# Side-chain changes in a minibinder against a DUF59 domain-containing protein

The starting design is a 72-residue minibinder whose three helices lie against loops and helices of its target, a bacterial DUF59 domain-containing protein. All structures and binding outcomes described here are computed, and none comes from an experiment.

Target sequence: MRRSLRRAAACRPSRRIPLEGTANVPFEGDVAYREPIRAAVKQVYDPEIPVDIWELGLIYKVKVADDHSVRVEMTLTSPACPSAEALPVEVKERIEAIEGIERANVDIVWDPPWTPEYMSDAAKVALGMY

Starting design: QSDDEIIDEWFDRKFNNWKENQKRHYERSDNPNAAEEFERRVRRTERRSERLRDRMKRQRRERGIRVREILQ

Backbone model:
Amino acid sequence: MRRSLRRAAACRPSRRIPLEGTANVPFEGDVAYREPIRAAVKQVYDPEIPVDIWELGLIYKVKVADDHSVRVEMTLTSPACPSAEALPVEVKERIEAIEGIERANVDIVWDPPWTPEYMSDAAKVALGMY
Amino acid sequence: QSDDEIIDEWFDRKFNNWKENQKRHYERSDNPNAAEEFERRVRRTERRSERLRDRMKRQRRERGIRVREILQ
Repeated sequence: MRRSLRRAAACRPSRRIPLEGTANVPFEGDVAYREPIRAAVKQVYDPEIPVDIWELGLIYKVKVADDHSVRVEMTLTSPACPSAEALPVEVKERIEAIEGIERANVDIVWDPPWTPEYMSDAAKVALGMY
Repeated sequence: QSDDEIIDEWFDRKFNNWKENQKRHYERSDNPNAAEEFERRVRRTERRSERLRDRMKRQRRERGIRVREILQ
């Protein structure tokens, strides 16, 4: 108890600065699924920009429930994008292909609105938004 | 590996993965113009990718961008 409390009190910002834009997507549940889900989502690309939606910062939250169902909260770069309906469907399909996943549900959320600041540093530099 | 090679590899990988992803979308499509639309989109995106990588190579020297840390 004594040593654990002192390590827990080590000075850390309440909001850890992500190492690369999307490195700290909030994740709840069995951490063994974190990397498989990230890899699956990185196969989904914006229809106009050759950057995957994980690096674009479109994924806001991932939760793996105890029954191994997955909920994803994601957004879009614009509410008027006509391709918007295809992205959640592809995210769902790719996550459901992971061994052990029961099902996936993908919710489009608009708060907070997406901004280019949510992109990974690689994406920001590549897209000239740095 | 040089910074220019790292930049080229990053953009080539992203473009090729994007193209493969889009091709699968268009192969599933019932749109009779799907193949033509795919080809137009590929050409447009390829030109954009080329412009962006050239811009990044020029700006790397001017702004001190640490390509190895950011792209790898």

At the center of the site is a target loop running from V44 to D52. Binder helix 1 sets W18 against Y45 and P50 of this loop, while helix 2 offers R41 and R44 to the target's acidic E48. On one flank, binder N21, H25 and R28 make polar contacts with target E90 and E93. On the other, binder W10, F11, L52, M56, I65, I70 and L71 cover a largely nonpolar helical patch spanning target D121 to L127.

## 1. K14L

The model output for K14L is impaired binding to the target. In the starting design, K14 on binder helix 1 forms salt bridges with target D52 and E55, although it also lies near the like charge of target K42. The variant cannot be placed reliably, so its contacts are unknown. Leucine is plausibly a poor partner for these charged residues because its side chain can neither pair with a charge nor form a hydrogen bond.

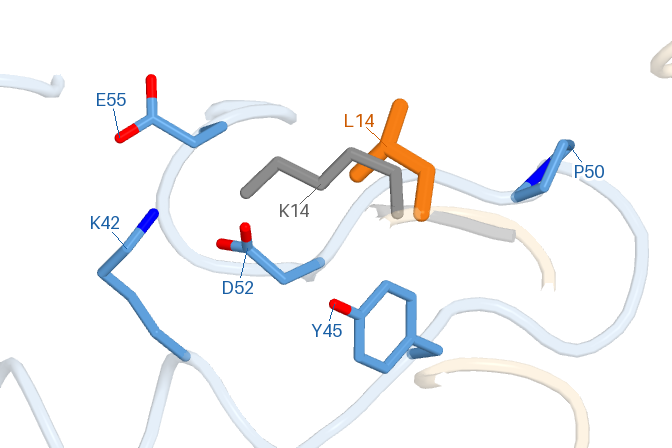
The K14L change, with the old side chain in gray, the new one in orange, and target K42, Y45, P50, D52 and E55 in blue. These views use one predicted model apiece and draw its polar contacts as dashes; the discussion ignores those that don't recur across predictions.

## 2. F11L

The predicted effect of F11L on binding, judged against the starting design, is neutral. F11 on binder helix 1 rests against target A126, whereas the smaller leucine finds no lasting partner. Elsewhere, binder M56 reaches target A126, binder Q59 meets target G128 and binder I70 meets target Y130, while binder R41 loses its hydrogen bond to the backbone of target P47. The gains may offset the losses, and the change is not kept.

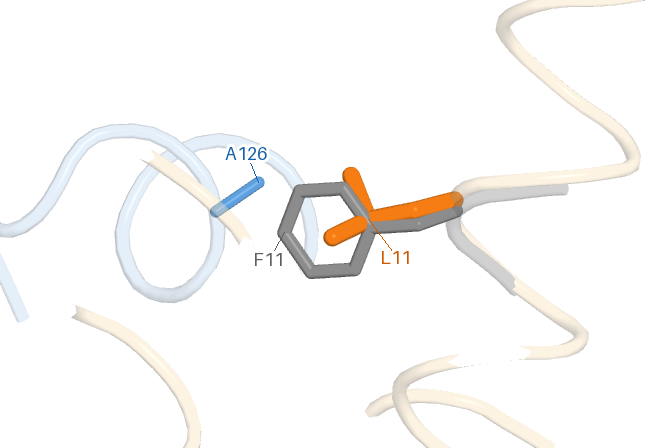
The F11L change beside target A126.

## 3. R44K+E69L

R44K+E69L is a predicted loser for binding the target. R44 on binder helix 2 forms a salt bridge with target E48, while E69 on helix 3 only grazes target E20. No dependable arrangement emerges for the variant. Lysine keeps the charge but lacks arginine's broad hydrogen-bonding group, which could matter, though its effect cannot be separated from that of the new leucine.

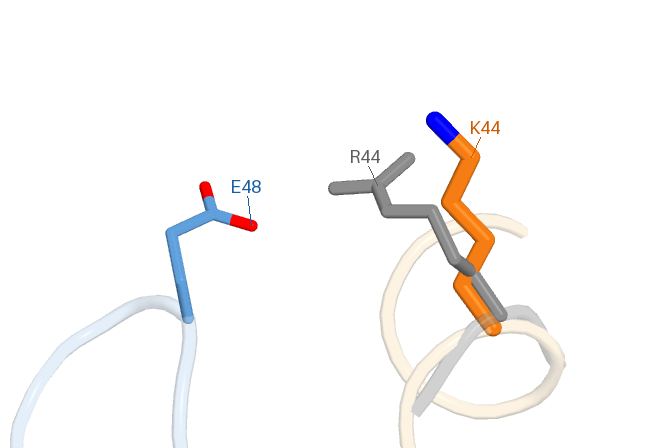
The R44K change near target E48, with the variant superimposed on the earlier design's pose.

## 4. W10K+F15Y

Following W10K+F15Y, the binder is expected to hold the target less tightly than the starting design does. Both positions are on binder helix 1, where W10 covers target A122 and A126 and F15 lies at the fringe of target P50. The variant's position is uncertain. Replacing a broad ring with a charge beside two alanines is a likely cost, but the added tyrosine hydroxyl may also contribute.

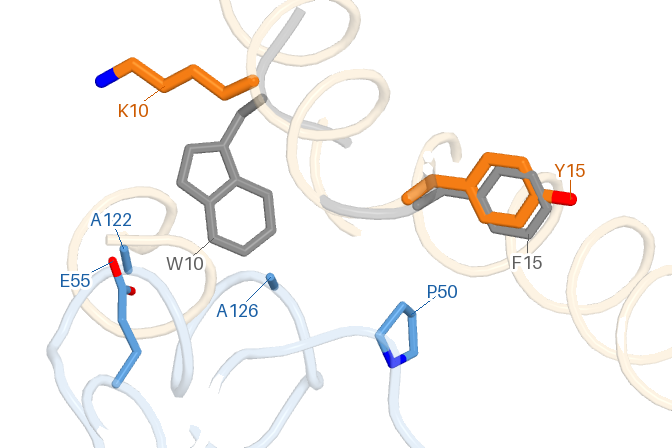
W10K+F15Y overlaid on the earlier design's pose, with target P50, E55, A122 and A126.

## 5. W18L

With W18L on the binder, predicted binding is down against the starting design. Binder W18 does two jobs at the central loop: it lies against target Y45 and P50, and it hydrogen bonds to the backbone of target D46. Leucine has less surface and no side-chain donor. The model does not settle on a complex, so the loss of these roles is an inferred explanation.

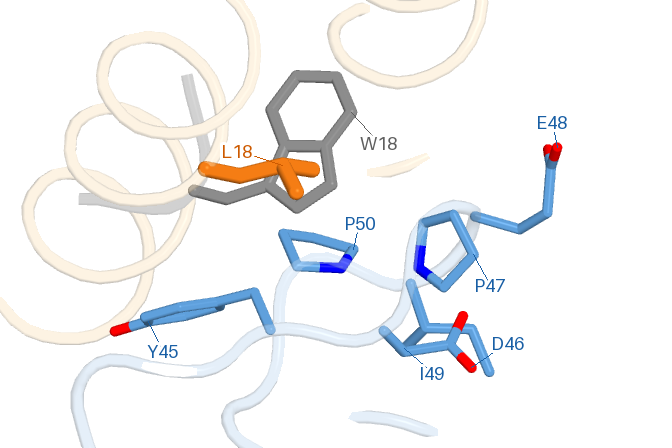
W18L overlaid on the earlier design's pose, beside the target loop from Y45 to P50.

## 6. W18L+R44K

For W18L+R44K, the model indicates impaired binding to the target. The pair removes the binder's tryptophan from target Y45 and P50 and shortens a side chain that pairs with target E48. No trustworthy geometry is available for the new residues. Since W18L is already unfavorable alone, this variant says little about whether lysine is tolerated at binder position 44.

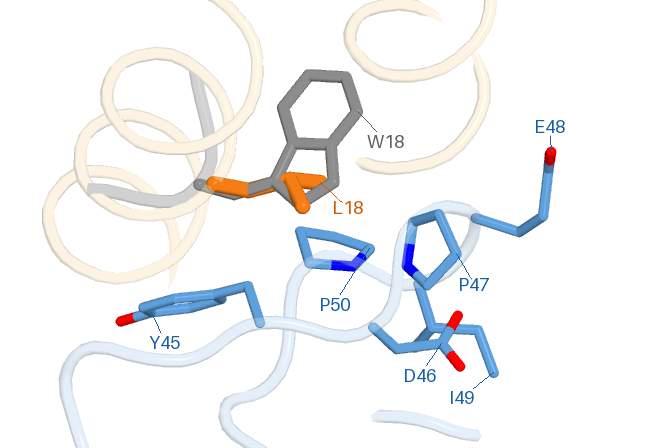
The W18L change of this variant, placed on the earlier design's pose near target Y45, D46 and P50.

## 7. W18I+R48Y

The computed effect of W18I+R48Y on binding, judged against the starting design, is a reduction. Isoleucine, like leucine, cannot reproduce the ring or the hydrogen bond of binder W18. R48 on binder helix 2 has only marginal contact with target E48 and I49, and where its replacement sits is unresolved, as is the whole complex. The result fits a preference for tryptophan at position 18, although R48Y could share the blame.

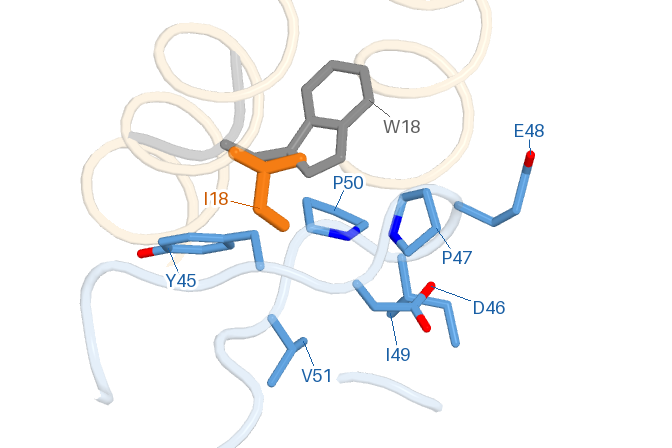
W18I superimposed on the earlier design's pose, alongside target residues Y45 to V51.

## 8. K14Q+N17G

K14Q+N17G is a predicted winner for binding the target, by a large margin, and becomes the best design so far. On binder helix 1, Q14 trades the lysine's salt bridges for hydrogen bonds to the side chain and backbone of target D52, and it nestles against target V51. Binder G17 keeps little of the asparagine's contact with target Y45. Binder N21 also loses its hydrogen bond to the backbone of target Q43, and binder R44 its salt bridge with target E48.

Glutamine may suit this spot because it removes the repulsion from target K42 while still satisfying D52, whereas leucine could only do the former. Glycine may also give the target tyrosine more room. Neither change is tested alone, so the gain belongs to the pair.

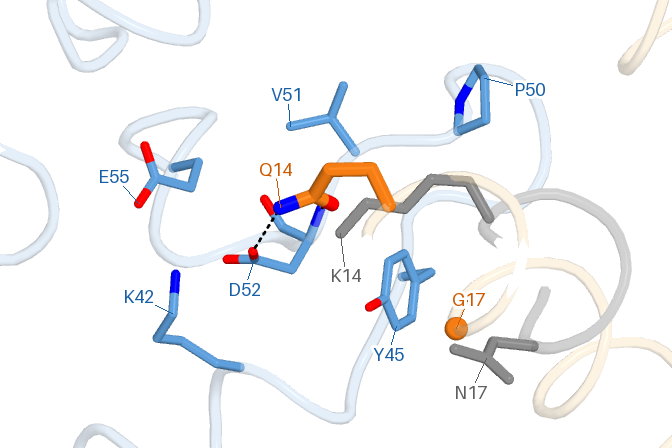
K14Q+N17G among target K42, Y45, P50, V51, D52 and E55.

## 9. G17Y+I70F

Following G17Y+I70F, the binder is predicted to bind far less tightly than the best design so far. Beforehand, binder G17 just brushes target Y45, and I70 on binder helix 3 sits against target D121 and A122. With both aromatic rings added, the model finds no convincing placement. Crowding at either site is possible, but there are no new contacts to show which, if either, is responsible.

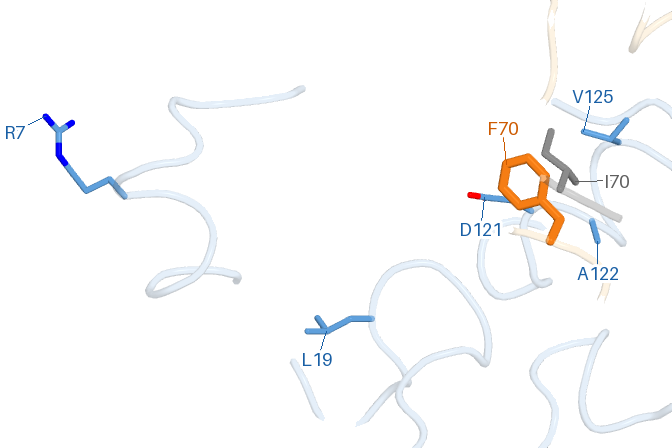
The I70F change with target R7, L19, D121, A122 and V125.

## 10. R63N+L71I

With R63N+L71I on the binder, computed binding is down against the best design so far. Position 63 on binder helix 2 has no persistent target contact here as either arginine or asparagine. On helix 3, L71 leans on target A122, which isoleucine scarcely reaches. Moving the side-chain branch closer to the backbone may loosen this edge of the nonpolar patch, and asparagine may also be less favorable within a helix.

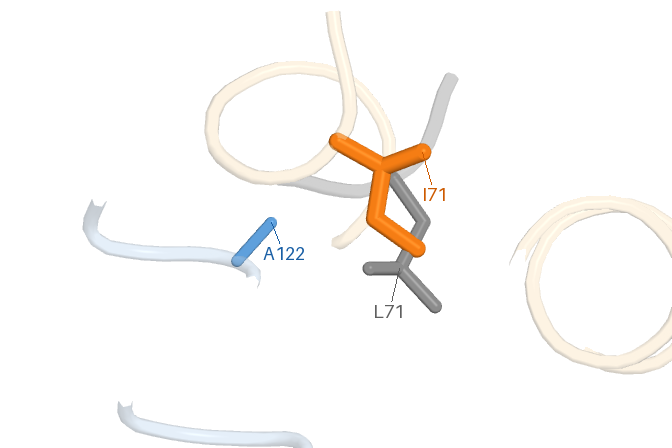
The L71I change next to target A122.

## 11. T45V

The model output for T45V is greatly improved binding to the target, and the change is carried forward. T45 on binder helix 2 contacts target P50, while valine contacts both P50 and E48. The two side chains have nearly the same shape, so the gain plausibly comes from replacing a hydroxyl with a methyl group beside the nonpolar proline ring.

Contacts also shift farther away. Binder N21 regains its hydrogen bond to the backbone of target Q43, and binder R24 pairs with target E93 and lies along target R94. Binder Q14 loses its contact with target V51, and binder R41 its hydrogen bond to the backbone of target P47.

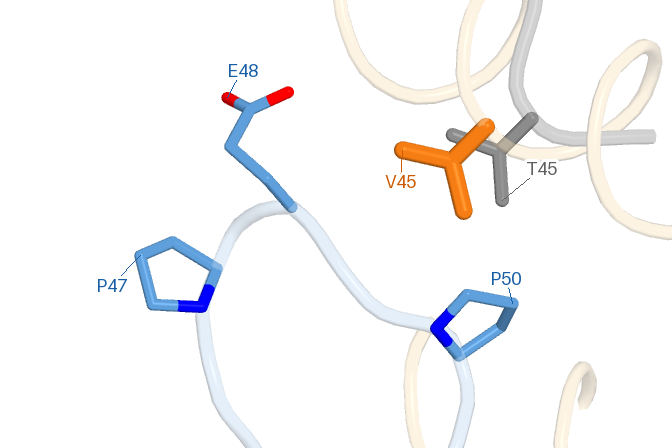
The T45V change beside target P47, E48 and P50.

## 12. L52M+M56L

The modelled effect of L52M+M56L on binding, judged against the best design so far, is an improvement, and both changes are kept. On binder helix 2, L52 reaches only target L127, whereas M52 spans target P50, A126 and L127. Binder L56 preserves the methionine's contact with target V125, and binder Q59 gains a hydrogen bond to target Y130. The longer, flexible side chain at position 52 may help by linking the central loop to the nonpolar patch, though its share is not isolated.

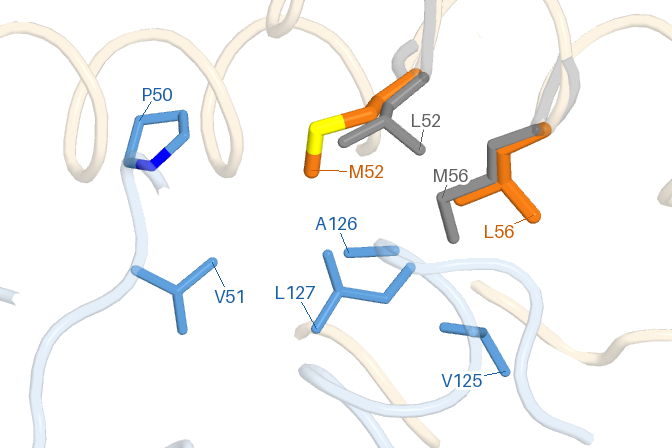
L52M+M56L with target P50, V51, V125, A126 and L127.

## 13. R55F+R63L

R55F+R63L rates as a loser for predicted binding. Both arginines are on binder helix 2, where R55 skims target L127 and G128 and R63 now lies against target Y130. Phenylalanine finds no stable partner, and leucine leaves Y130 for a glancing contact with target L5. The hydrogen bond from binder Q59 to target Y130 also disappears. Losing hold of this tyrosine without gaining useful nonpolar contact may explain the decline.

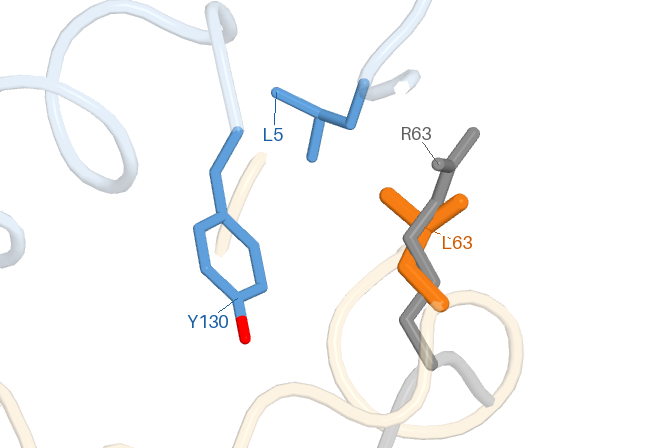
The R63L change with target L5 and Y130.

## 14. R48E+M52L

Following R48E+M52L, the binder is expected to bind about as tightly as the best design so far, which stays in place. Binder R48 had been hydrogen bonding to the backbone of target E48, and the glutamate replacing it makes no consistent contact. Leucine at binder position 52 retains only target L127, and binder V45 loses touch with target E48. These losses do not explain the neutral result, and they caution against treating M52 as essential.

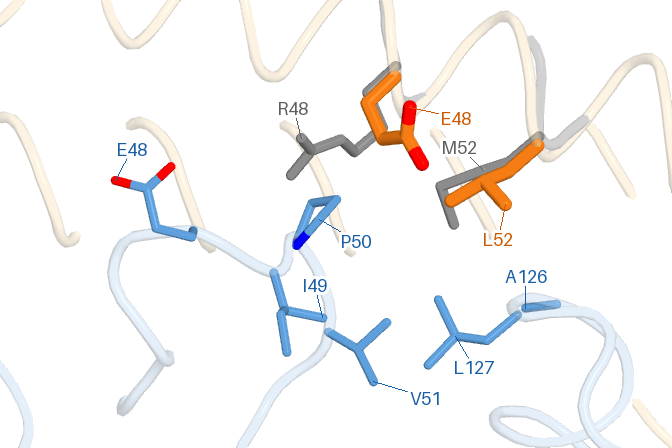
R48E+M52L near target E48, I49, P50, V51, A126 and L127.

## 15. L56M+Q59E

With L56M+Q59E on the binder, predicted binding is flat against the best design so far, and neither change is adopted. On binder helix 2, M56 adds target A122 and A126 to its V125 contact. Binder E59 keeps the hydrogen bond to target Y130 while lying against that residue and V125.

Binder W10 exchanges target A126 for E55, and binder R48 gains target P50. However, binder R63 and I65 lose target Y130 and V125, respectively. The contacts appear to be redistributed with little net benefit.

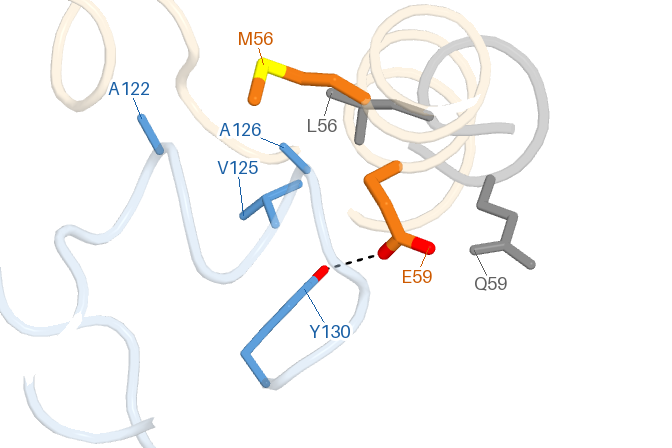
L56M+Q59E beside target A122, V125, A126 and Y130.

## 16. S49L

For S49L, the model indicates severely impaired binding relative to the best design so far. S49 on binder helix 2 hardly reaches target P50, and leucine makes full contact with it. Binder W10 and Q14 also pick up target A123 and V51, respectively. Yet binder W18 loses its hydrogen bonds to the backbone of target D46 and P47, and binder R41 loses its salt bridge with target E48. The larger side chain probably pushes the central loop out of register with its polar partners.

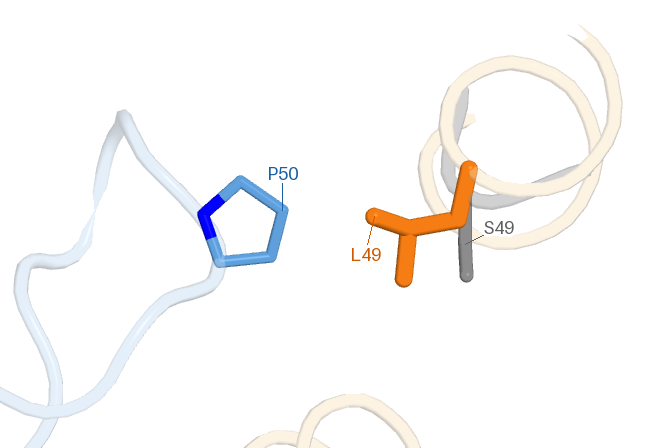
The S49L change next to target P50.

## The resulting design

The best design overall comes from variant 12 and carries K14Q+N17G+T45V+L52M+M56L. Its predicted binding is far better than that of the starting design, and its interface is modelled with confidence.

Final design: QSDDEIIDEWFDRQFNGWKENQKRHYERSDNPNAAEEFERRVRRVERRSERMRDRLKRQRRERGIRVREILQ

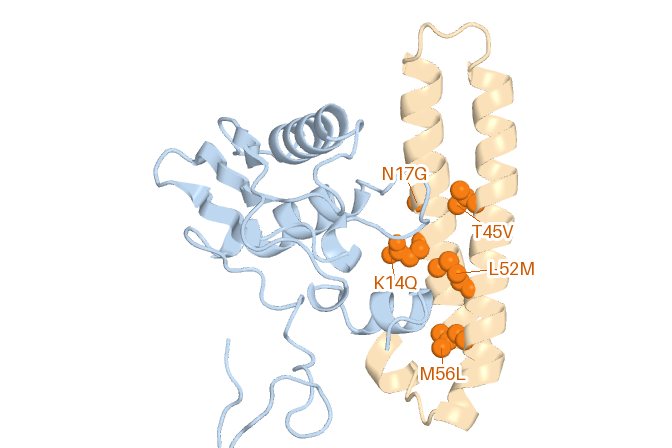
The whole final complex, with the target in pale blue, the binder in pale orange and the side chains that differ from the start as orange spheres.

## What the predictions favor at this target

At the central loop, the predictions favor a close fit around target P50. Binder W18 supplies a broad ring and hydrogen bonds to the target backbone, and valine is preferred to threonine at binder position 45. Binder position 49 fares much better as serine than as leucine. Neutral, polar Q14 facing target D52 is favored together with G17, while binder R41 and R44 supply positive charge to target E48.

On the helical patch, the favored design covers target A122, V125, A126 and L127 with nonpolar side chains from binder W10, F11, M52, L56, I65, I70 and L71. Binder positions 11, 52 and 56 show some latitude among the nonpolar residues tried. At the edges, binder Q59 and R63 engage target Y130. Binder N21, R24, H25 and R28 meet target E90 and E93, although these four are never varied.

The predictions argue against aliphatic replacements for binder W18 and against leucine at positions 14 and 49. With less certainty, because the changes come in pairs, they also disfavor a charge at position 10, aromatic bulk at 17 and 70, and nonpolar replacements for arginine at 55 and 63. Added nonpolar contact appears most useful when it leaves the tryptophan's hydrogen bonds to the central loop intact.